The starting design is a 68-residue minibinder with no settled position on its target, protein-arginine-phosphatase. All structures and binding outcomes here come from computational prediction, and none has been measured.

Target: MKRVLFVCTGNTCRSSMAEGLFRKMIKERGKEGEIDVDSCGIAAVAGMPASPQAVKVMKDIGVDISSHRAKTLSEELLRADLILTMTKSHKDYIVNKFPHTKGRVFVLAEFAEDEGDEGVDIADPYGGDEETYRRVAEALKEKLEKVLEKLDRA

Starting binder: QPITEEEFIRALQSGNLSDFEMIELFARLLESSGGFSEKTVEVLEEKDDEVAREYRRFFRELLRRRRQ

Structure prediction before any mutation:
């Protein structure tokens, strides 16, 4: 079982959407017994639900995250085999505070592209309308498809 | 190692925080049993870096959810 952890700030927008999308992709490919998915926030309020816009946009594309509850980053969660952060700042924080994670933490966009390009961080949609959340969802979906292909080749 | 909102604000206004240091202070503030207010958002508005903007948005969302 390979454990994949998605990380953002609060675990109510980006990383909760990423978890939901990736879990659906894993199910569609019959990989539920091979890949386990989780998410958390560096500065989450435990138990907080996903933002209403995230729930709505995910539902529109057949992903149900209405039962999502935010989790705070922890050593237990950081035992994941692959840690994918929404931004470079998230990655730098984790590696500096938890040095044992070095080599397992990557910025999502950079990991998805196979090269260390100037990673385009996944933008924080907070304060935006549903269209903003929809654009984030589409960006996440594109990157996560590449992540799954990459995991299949390993 | 929680900190008070006043300690957090003083640290932010010192003017020489790295991204790591700012994220660390933010995490410590949240450990302090929700000891922040609109004052935190206002101080973050005065900073012009990407980390400050992200945390300003996050604090606004937390305050909004408290009212509900």
């Amino acid at each position: 079982m390979k454990r994949v952890l998605f990380v953002c700030t609060g675990n109510t927008c980006r990383s909760s959407m990423a978890e939901g999308l990736f879990r659906k992709m894993i199910k569609e490919r019959g990989k539920e017994g091979e890949i386990d998915v989780d998410s958390c926030g560096i500065a989450a309020v435990a138990g907080m639900p996903a933002s209403p816009q995230a729930v709505k946009v995910m539902k529109d594309i057949g992903v149900d995250i209405s039962s999502h509850r935010a989790k705070t980053l922890s050593e237990e969660l950081l035992r994941a085999d692959l840690i994918l952060t929404m931004t470079k700042s998230h990655k730098d924080y984790i590696v500096n505070k938890f040095p044992h994670t070095k080599g397992r933490v990557f910025v999502l966009a950079e990991f998805a592209e196979d090269e260390g390009d100037e990673g385009v961080d996944i933008a924080d949609p907070y304060g935006g309308d549903e269209e903003t959340y929809r654009r984030v969802a589409e960006a996440l979906k594109e990157k996560l498809e590449k992540v799954l292909e990459k995991l299949d080749r390993a | 190692q929680p900190i008070t909102e006043e300690e957090f604000i003083r640290a932010l206004q010192s003017g020489n925080l790295s991204d790591f240091e700012m994220i660390e202070l933010f995490a410590r503030l949240l450990e302090s049993s929700g000891g922040f207010s609109e004052k935190t958002v206002e101080v973050l508005e005065e900073k012009d870096d990407e980390v400050a903007r992200e945390y300003r948005r996050f604090f606004r969302e937390l305050l909004r959810r408290r009212r509900q």

Each round makes substitutions in the parent, the best binder so far, and only an improvement replaces it.

Round 1 makes Arg65→His in helix 4, where the arginine has no reliable contacts. Is the effect on affinity enhancing, neutral or detrimental?

Result: Neutral, as modelled. The binder still lacks a definite position.

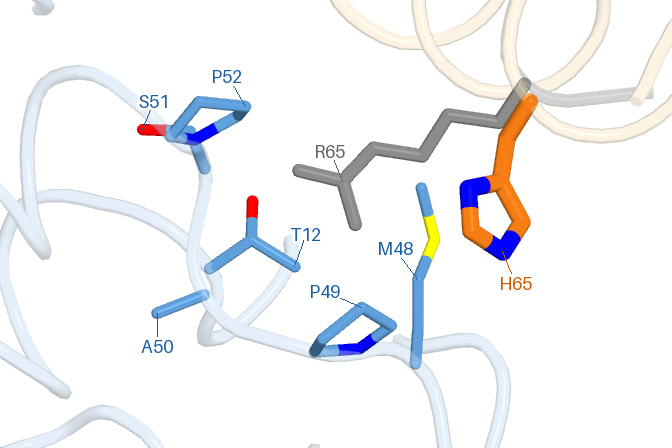
Arg65→His with target Thr12, Met48 and Pro49, showing the old side chain in gray, the new in orange and target residues in blue. In every panel, a dashed line is a polar contact in that particular model; the discussion ignores those that don't recur across predictions.

Round 2 tries Val51→Ile, also in helix 4 and without an established partner. Would discarding it mean missing a better binder?

Result: No, predicted binding is about the same. One extra carbon leaves the placement unresolved.

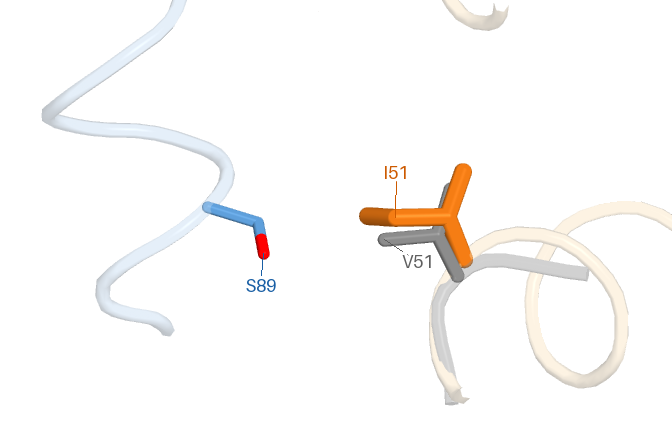
Val51→Ile with target Ser89.

Round 3 reverses a charge on the same unplaced helix. True or false: Arg57→Glu weakens binding.

Result: False; predicted binding hardly shifts, and no clear docking emerges.

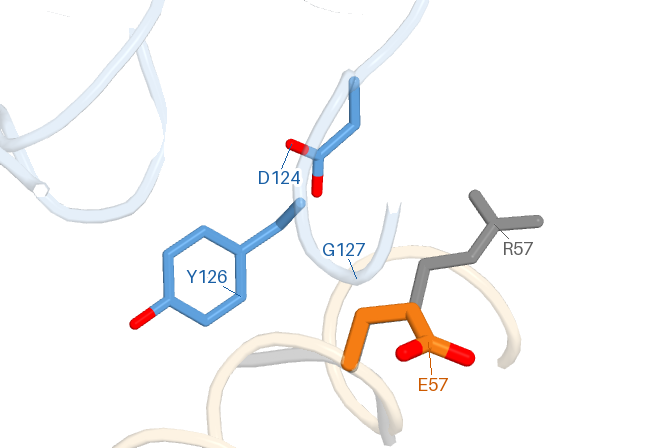
Arg57→Glu with target Asp124, Tyr126 and Gly127.

Round 4 makes Phe58→Tyr, adding a hydroxyl to a helix 4 ring with no assignable contacts. Is this variant preferred over the parent?

Result: Yes, it is predicted to bind far better and becomes the parent. The binder now docks, with Tyr58 against target Thr9, Gly10, Ala43 and Tyr126 and hydrogen-bonded to the Ala43 backbone. Phenylalanine's side chain cannot make that bond, which probably anchors the ring among these loops.

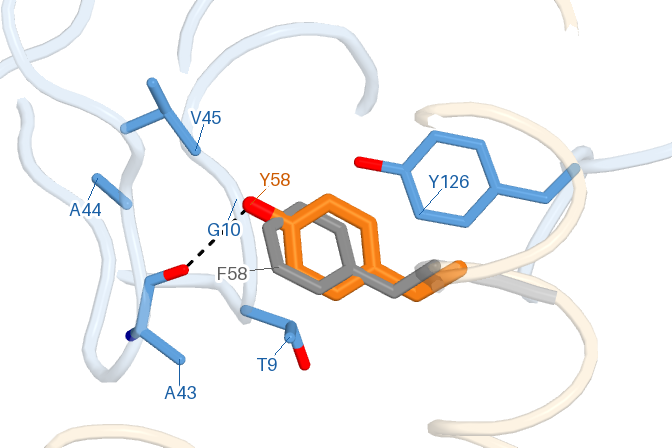
Phe58→Tyr with target Thr9, Gly10, Ala43 and Tyr126.

Round 5 pairs Thr4→Ser, in a loop without steady target contact, with Glu24→Ile in helix 2. Glu24 lies against target Tyr93 and Lys97, forming a hydrogen bond and a salt bridge, respectively. Is binding weaker or stronger?

Result: Much weaker, by prediction, and the binder loses its defined position. Isoleucine can make neither polar bond, which is the likelier cause, although the substitutions are not separated.

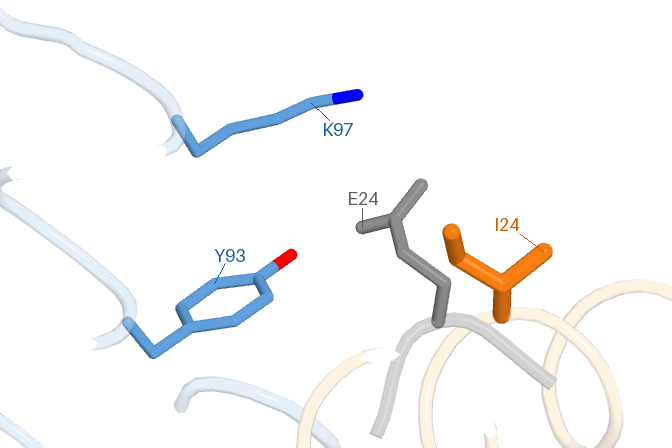
Glu24→Ile with target Tyr93 and Lys97.

Round 6 makes Phe20→Met in helix 2, where the ring rests on target Tyr93, Asn96 and Lys97. Is the variant a tighter or a looser binder?

Result: Far looser in the model, with no dependable docking. Flexible methionine presumably cannot replace a broad, rigid ring against this target helix.

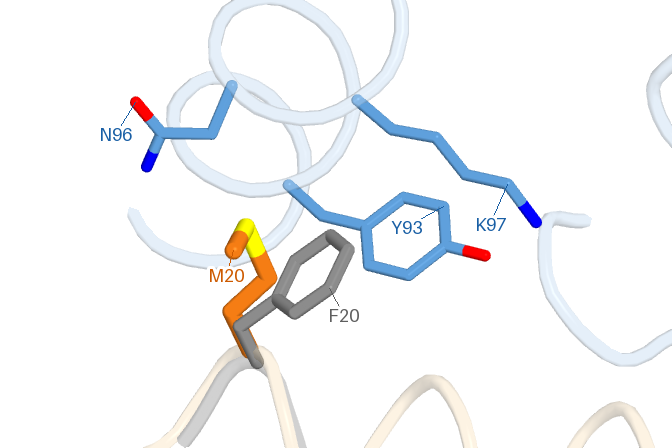
Phe20→Met with target Tyr93, Asn96 and Lys97.

Round 7 combines Glu31→Arg in helix 2 with Arg65→His. Glu31 has no lasting target contact, while Arg65 now touches target Met48 and hydrogen-bonds to the Pro49 backbone. Is the pair enhancing, neutral or detrimental?

Result: Enhancing, as computed, and both carry forward. His65 sits against target Met48 and Pro49, while Arg31 finds no steady partner. New hydrogen bonds join binder Tyr58 to the target's Val45 backbone and binder Glu61 to target Thr12. Helix 4 may seat better, but neither substitution earns the credit alone; His65 was neutral in the undocked starting design.

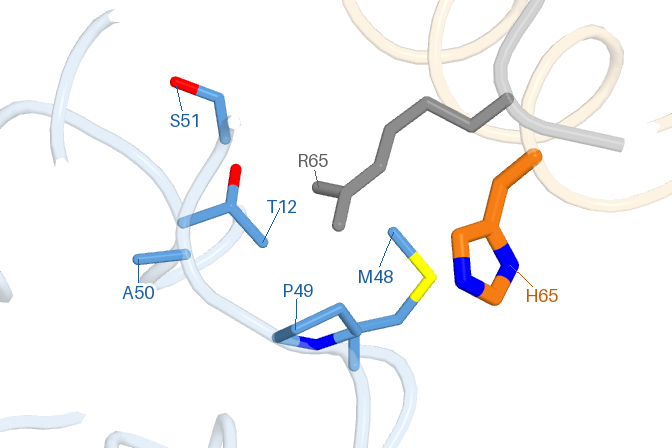
Arg65→His with target Thr12, Met48 and Pro49.

Round 8 makes Arg57→Gly, removing a side chain that forms a salt bridge with target Asp124 and leans on Tyr126. Would passing over it mean missing a better binder?

Result: No, modelled binding is about equal, so Arg57 stays. Gly57 only grazes target Tyr126, suggesting that the salt bridge adds little overall.

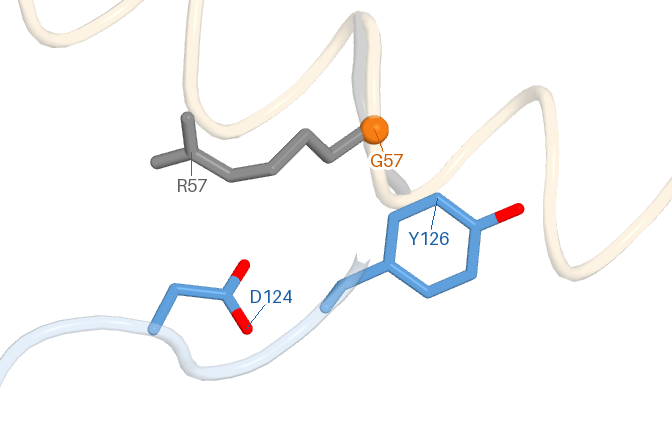
Arg57→Gly with target Asp124 and Tyr126.

Round 9 makes Asp19→Glu, lengthening a helix 2 residue that just reaches target Ser89. True or false: binding weakens.

Result: False; predicted affinity scarcely moves. Glu19 hydrogen-bonds to target Ser89 but lies near the negatively charged target Asp92, so attraction and repulsion may cancel.

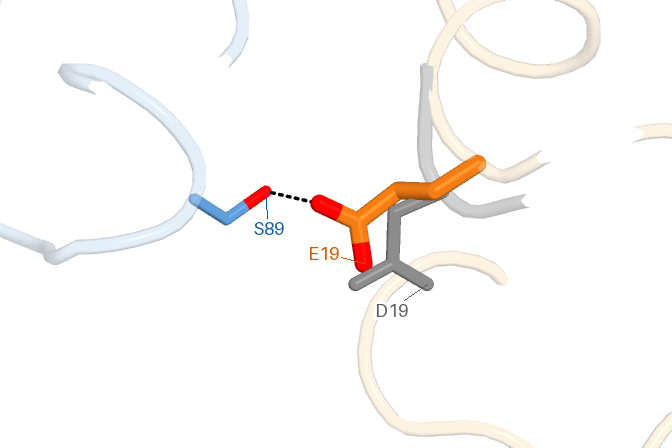
Asp19→Glu with target Ser89.

Round 10 combines Glu24→Ile and Arg57→Asp. Glu24 bonds to target Tyr93 and Lys97, and Arg57 meets target Asp124 and Tyr126. Is the variant preferable to the parent?

Result: No, the parent is predicted to bind far better, and the variant has no reliable placement. Asp57 might repel target Asp124, but the Ile24 shared with round 5 suggests that losing Glu24 matters.

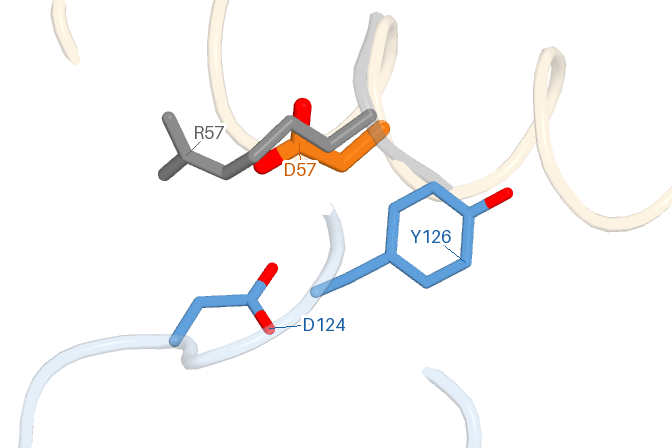
Arg57→Asp with target Asp124 and Tyr126, the variant overlaid on the parent's pose.

Round 11 makes Val51→Lys and Glu54→Gly in helix 4. Val51 brushes target Ser89, while Glu54 hydrogen-bonds to target Thr9 and His90 and forms a salt bridge with Arg14. Should binding be weaker or stronger?

Result: Far weaker, the model suggests. Lys51 has no steady partner, and Gly54 only skims target Tyr126. The binder shifts, taking its Phe20 off target Asn96 and Lys97 and breaking Glu24's hydrogen bond to target Tyr93. Losing Glu54's polar network is a plausible cause, though Lys51 may contribute.

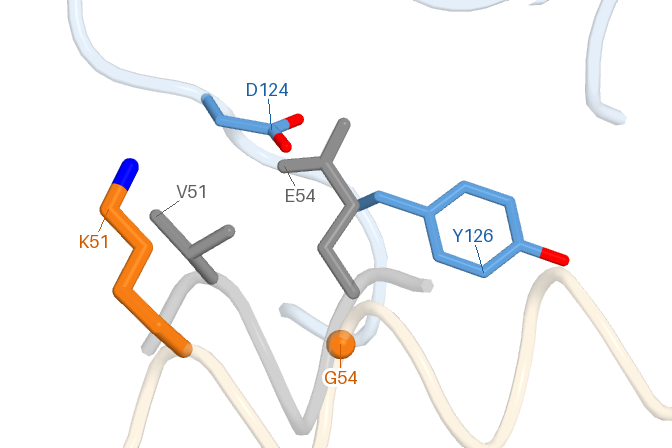
Glu54→Gly and Val51→Lys with target Asp124 and Tyr126, the parent overlaid on the variant's pose.

Round 12 makes Ala27→Ile in helix 2, where alanine has no consistent target contact. Is binding tighter or looser?

Result: Much tighter, by prediction, and this becomes the parent. Ile27 reaches target Ile42 and Ala43, probably covering a hydrophobic patch that alanine is too short to bury. Elsewhere, binder Glu54 settles against target Thr9, and binder Arg57 leaves target Tyr126.

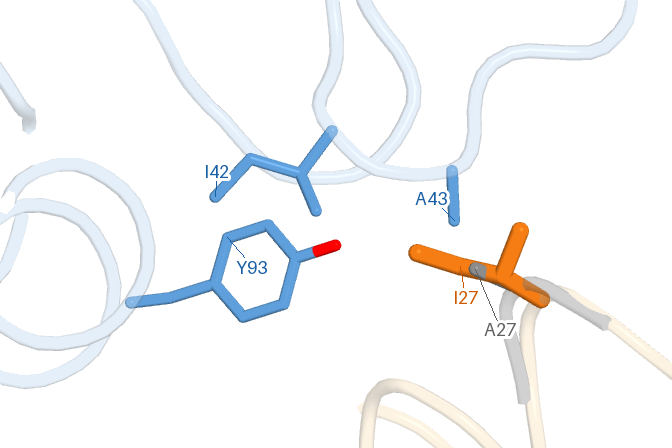
Ala27→Ile with target Ile42, Ala43 and Tyr93.

Round 13 makes Arg31→Pro. In this parent, Arg31 hydrogen-bonds to the backbone of target Ala44. Is the effect enhancing, neutral or detrimental?

Result: Detrimental to predicted affinity. Pro31 holds no steady contact with the target. The lost bond and proline's tendency to disrupt helices could both contribute.

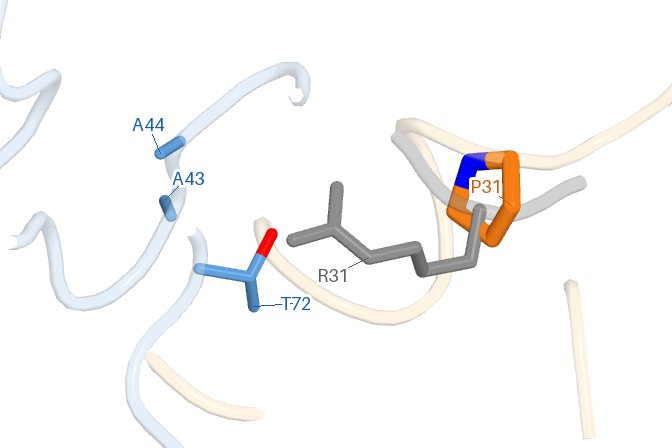
Arg31→Pro with target Ala43, Ala44 and Thr72.

Round 14 pairs Glu24→Met with Glu61→Tyr in helix 4. Glu24 engages target Tyr93 and Lys97, while Glu61 hydrogen-bonds to target Thr12 and touches Tyr126. Would dropping this variant forfeit a better binder?

Result: No, predicted binding declines. Met24 makes only glancing contact with target Tyr93. Tyr61 spreads across target Thr12, Met48, Ser51 and Tyr126, but binder Tyr58 loses its bond to target Val45, and binder His65 leaves target Met48. The added packing apparently cannot repay these losses, and neither substitution can be blamed alone.

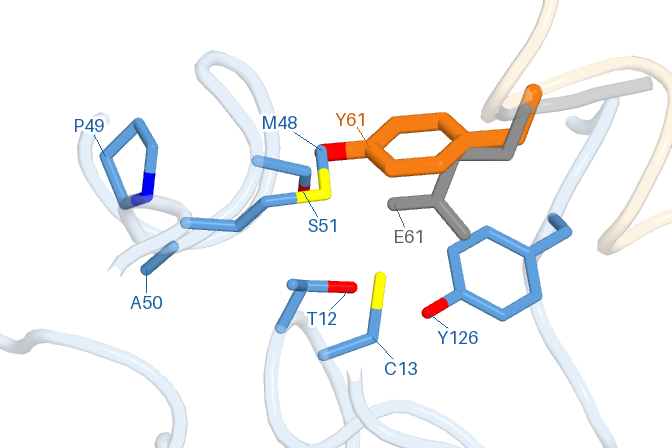
Glu61→Tyr with target Thr12, Met48, Ser51 and Tyr126.

Round 15 makes Tyr55→Glu in helix 4, where the ring lies against target Thr9 and Ala43. True or false: this gives a weaker binder.

Result: True, far weaker as computed. Glu55 keeps no steady target contact, and neighboring Glu54 loses its packing against target Thr9. A carboxylate probably suits these small, uncharged residues much less than a ring does.

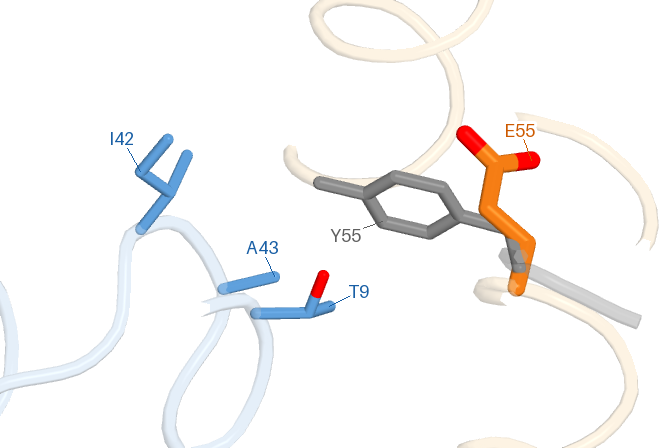
Tyr55→Glu with target Thr9, Ile42 and Ala43.

Round 16 combines Phe20→Ala and Tyr58→Ser. Phe20 covers target Tyr93, Asn96 and Lys97; Tyr58 contacts target Thr9 and Gly10 and bonds to the Ala43 and Val45 backbones. Is the variant favored over the parent?

Result: No, its predicted binding is far worse. Ala20 scarcely reaches target Tyr93 and Asn96, and Ser58 just brushes target Thr9. Serine's hydroxyl is presumably on too short a side chain to replace tyrosine's, but the cost cannot be apportioned between the two rings.

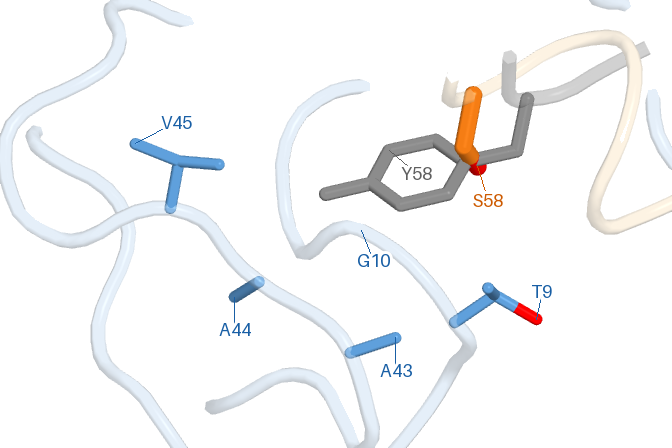
Tyr58→Ser with target Thr9, Gly10, Ala43 and Val45.

Round 17 makes Phe20→Ser alone, replacing the ring that spans target Tyr93, Asn96 and Lys97. Does it bind more weakly or more strongly than the parent?

Result: More weakly, according to the model. Ser20 keeps only target Tyr93, against which binder Glu24 no longer packs, although binder Asp19 gains a hydrogen bond to target Ser89. Again the ring seems to matter. The contacts do not explain why serine costs less than methionine did in an earlier parent.

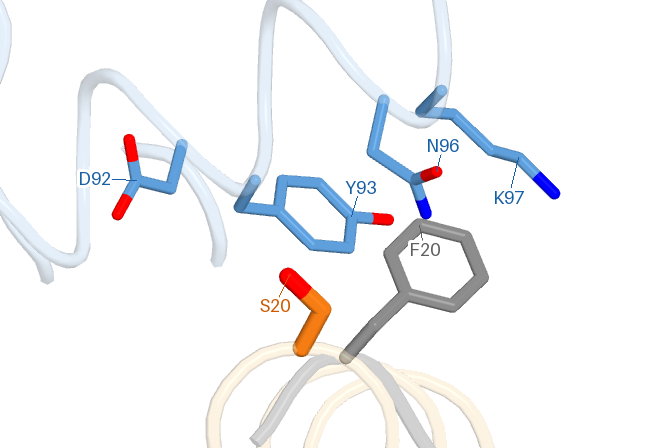
Phe20→Ser with target Asp92, Tyr93, Asn96 and Lys97.

The best design is that of round 12, carrying Ala27→Ile, Glu31→Arg, Phe58→Tyr and Arg65→His. It has a confidently modelled interface and is predicted to bind far better than the starting design.

Final binder: QPITEEEFIRALQSGNLSDFEMIELFIRLLRSSGGFSEKTVEVLEEKDDEVAREYRRYFRELLRHRRQ

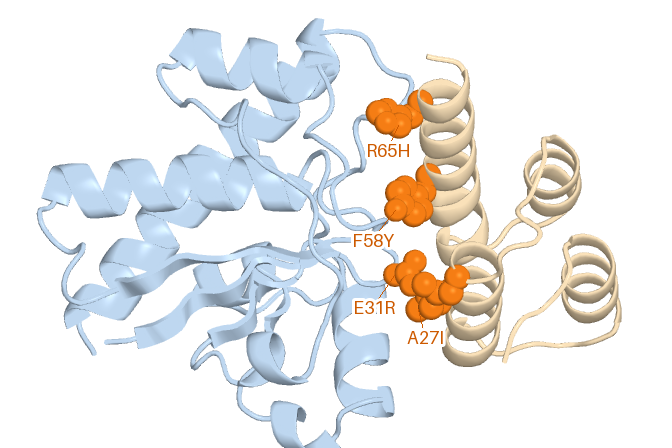
The final complex, with the target pale blue, the binder pale orange and the substituted side chains as orange spheres.

Against this target, the predictions favor an interface built from binder helices 2 and 4. The clearest gains come from tyrosine at 58, bonded to the backbone of target Ala43 and Val45, and hydrophobic isoleucine at 27, against target Ile42 and Ala43. Aromatic rings are also favored at 20, across target Tyr93, Asn96 and Lys97, and at 55, against target Thr9 and Ala43.

Paired substitutions give less direct support for glutamates at 24 (facing target Tyr93 and Lys97), 54 (target Thr9, Arg14 and His90) and 61 (target Thr12), and for binder Arg31 together with His65. Position 19 tolerates glutamate, and 57 tolerates glycine. The predictions argue against trading the rings for small, flexible or charged side chains, removing the bonded glutamates, or placing proline at 31.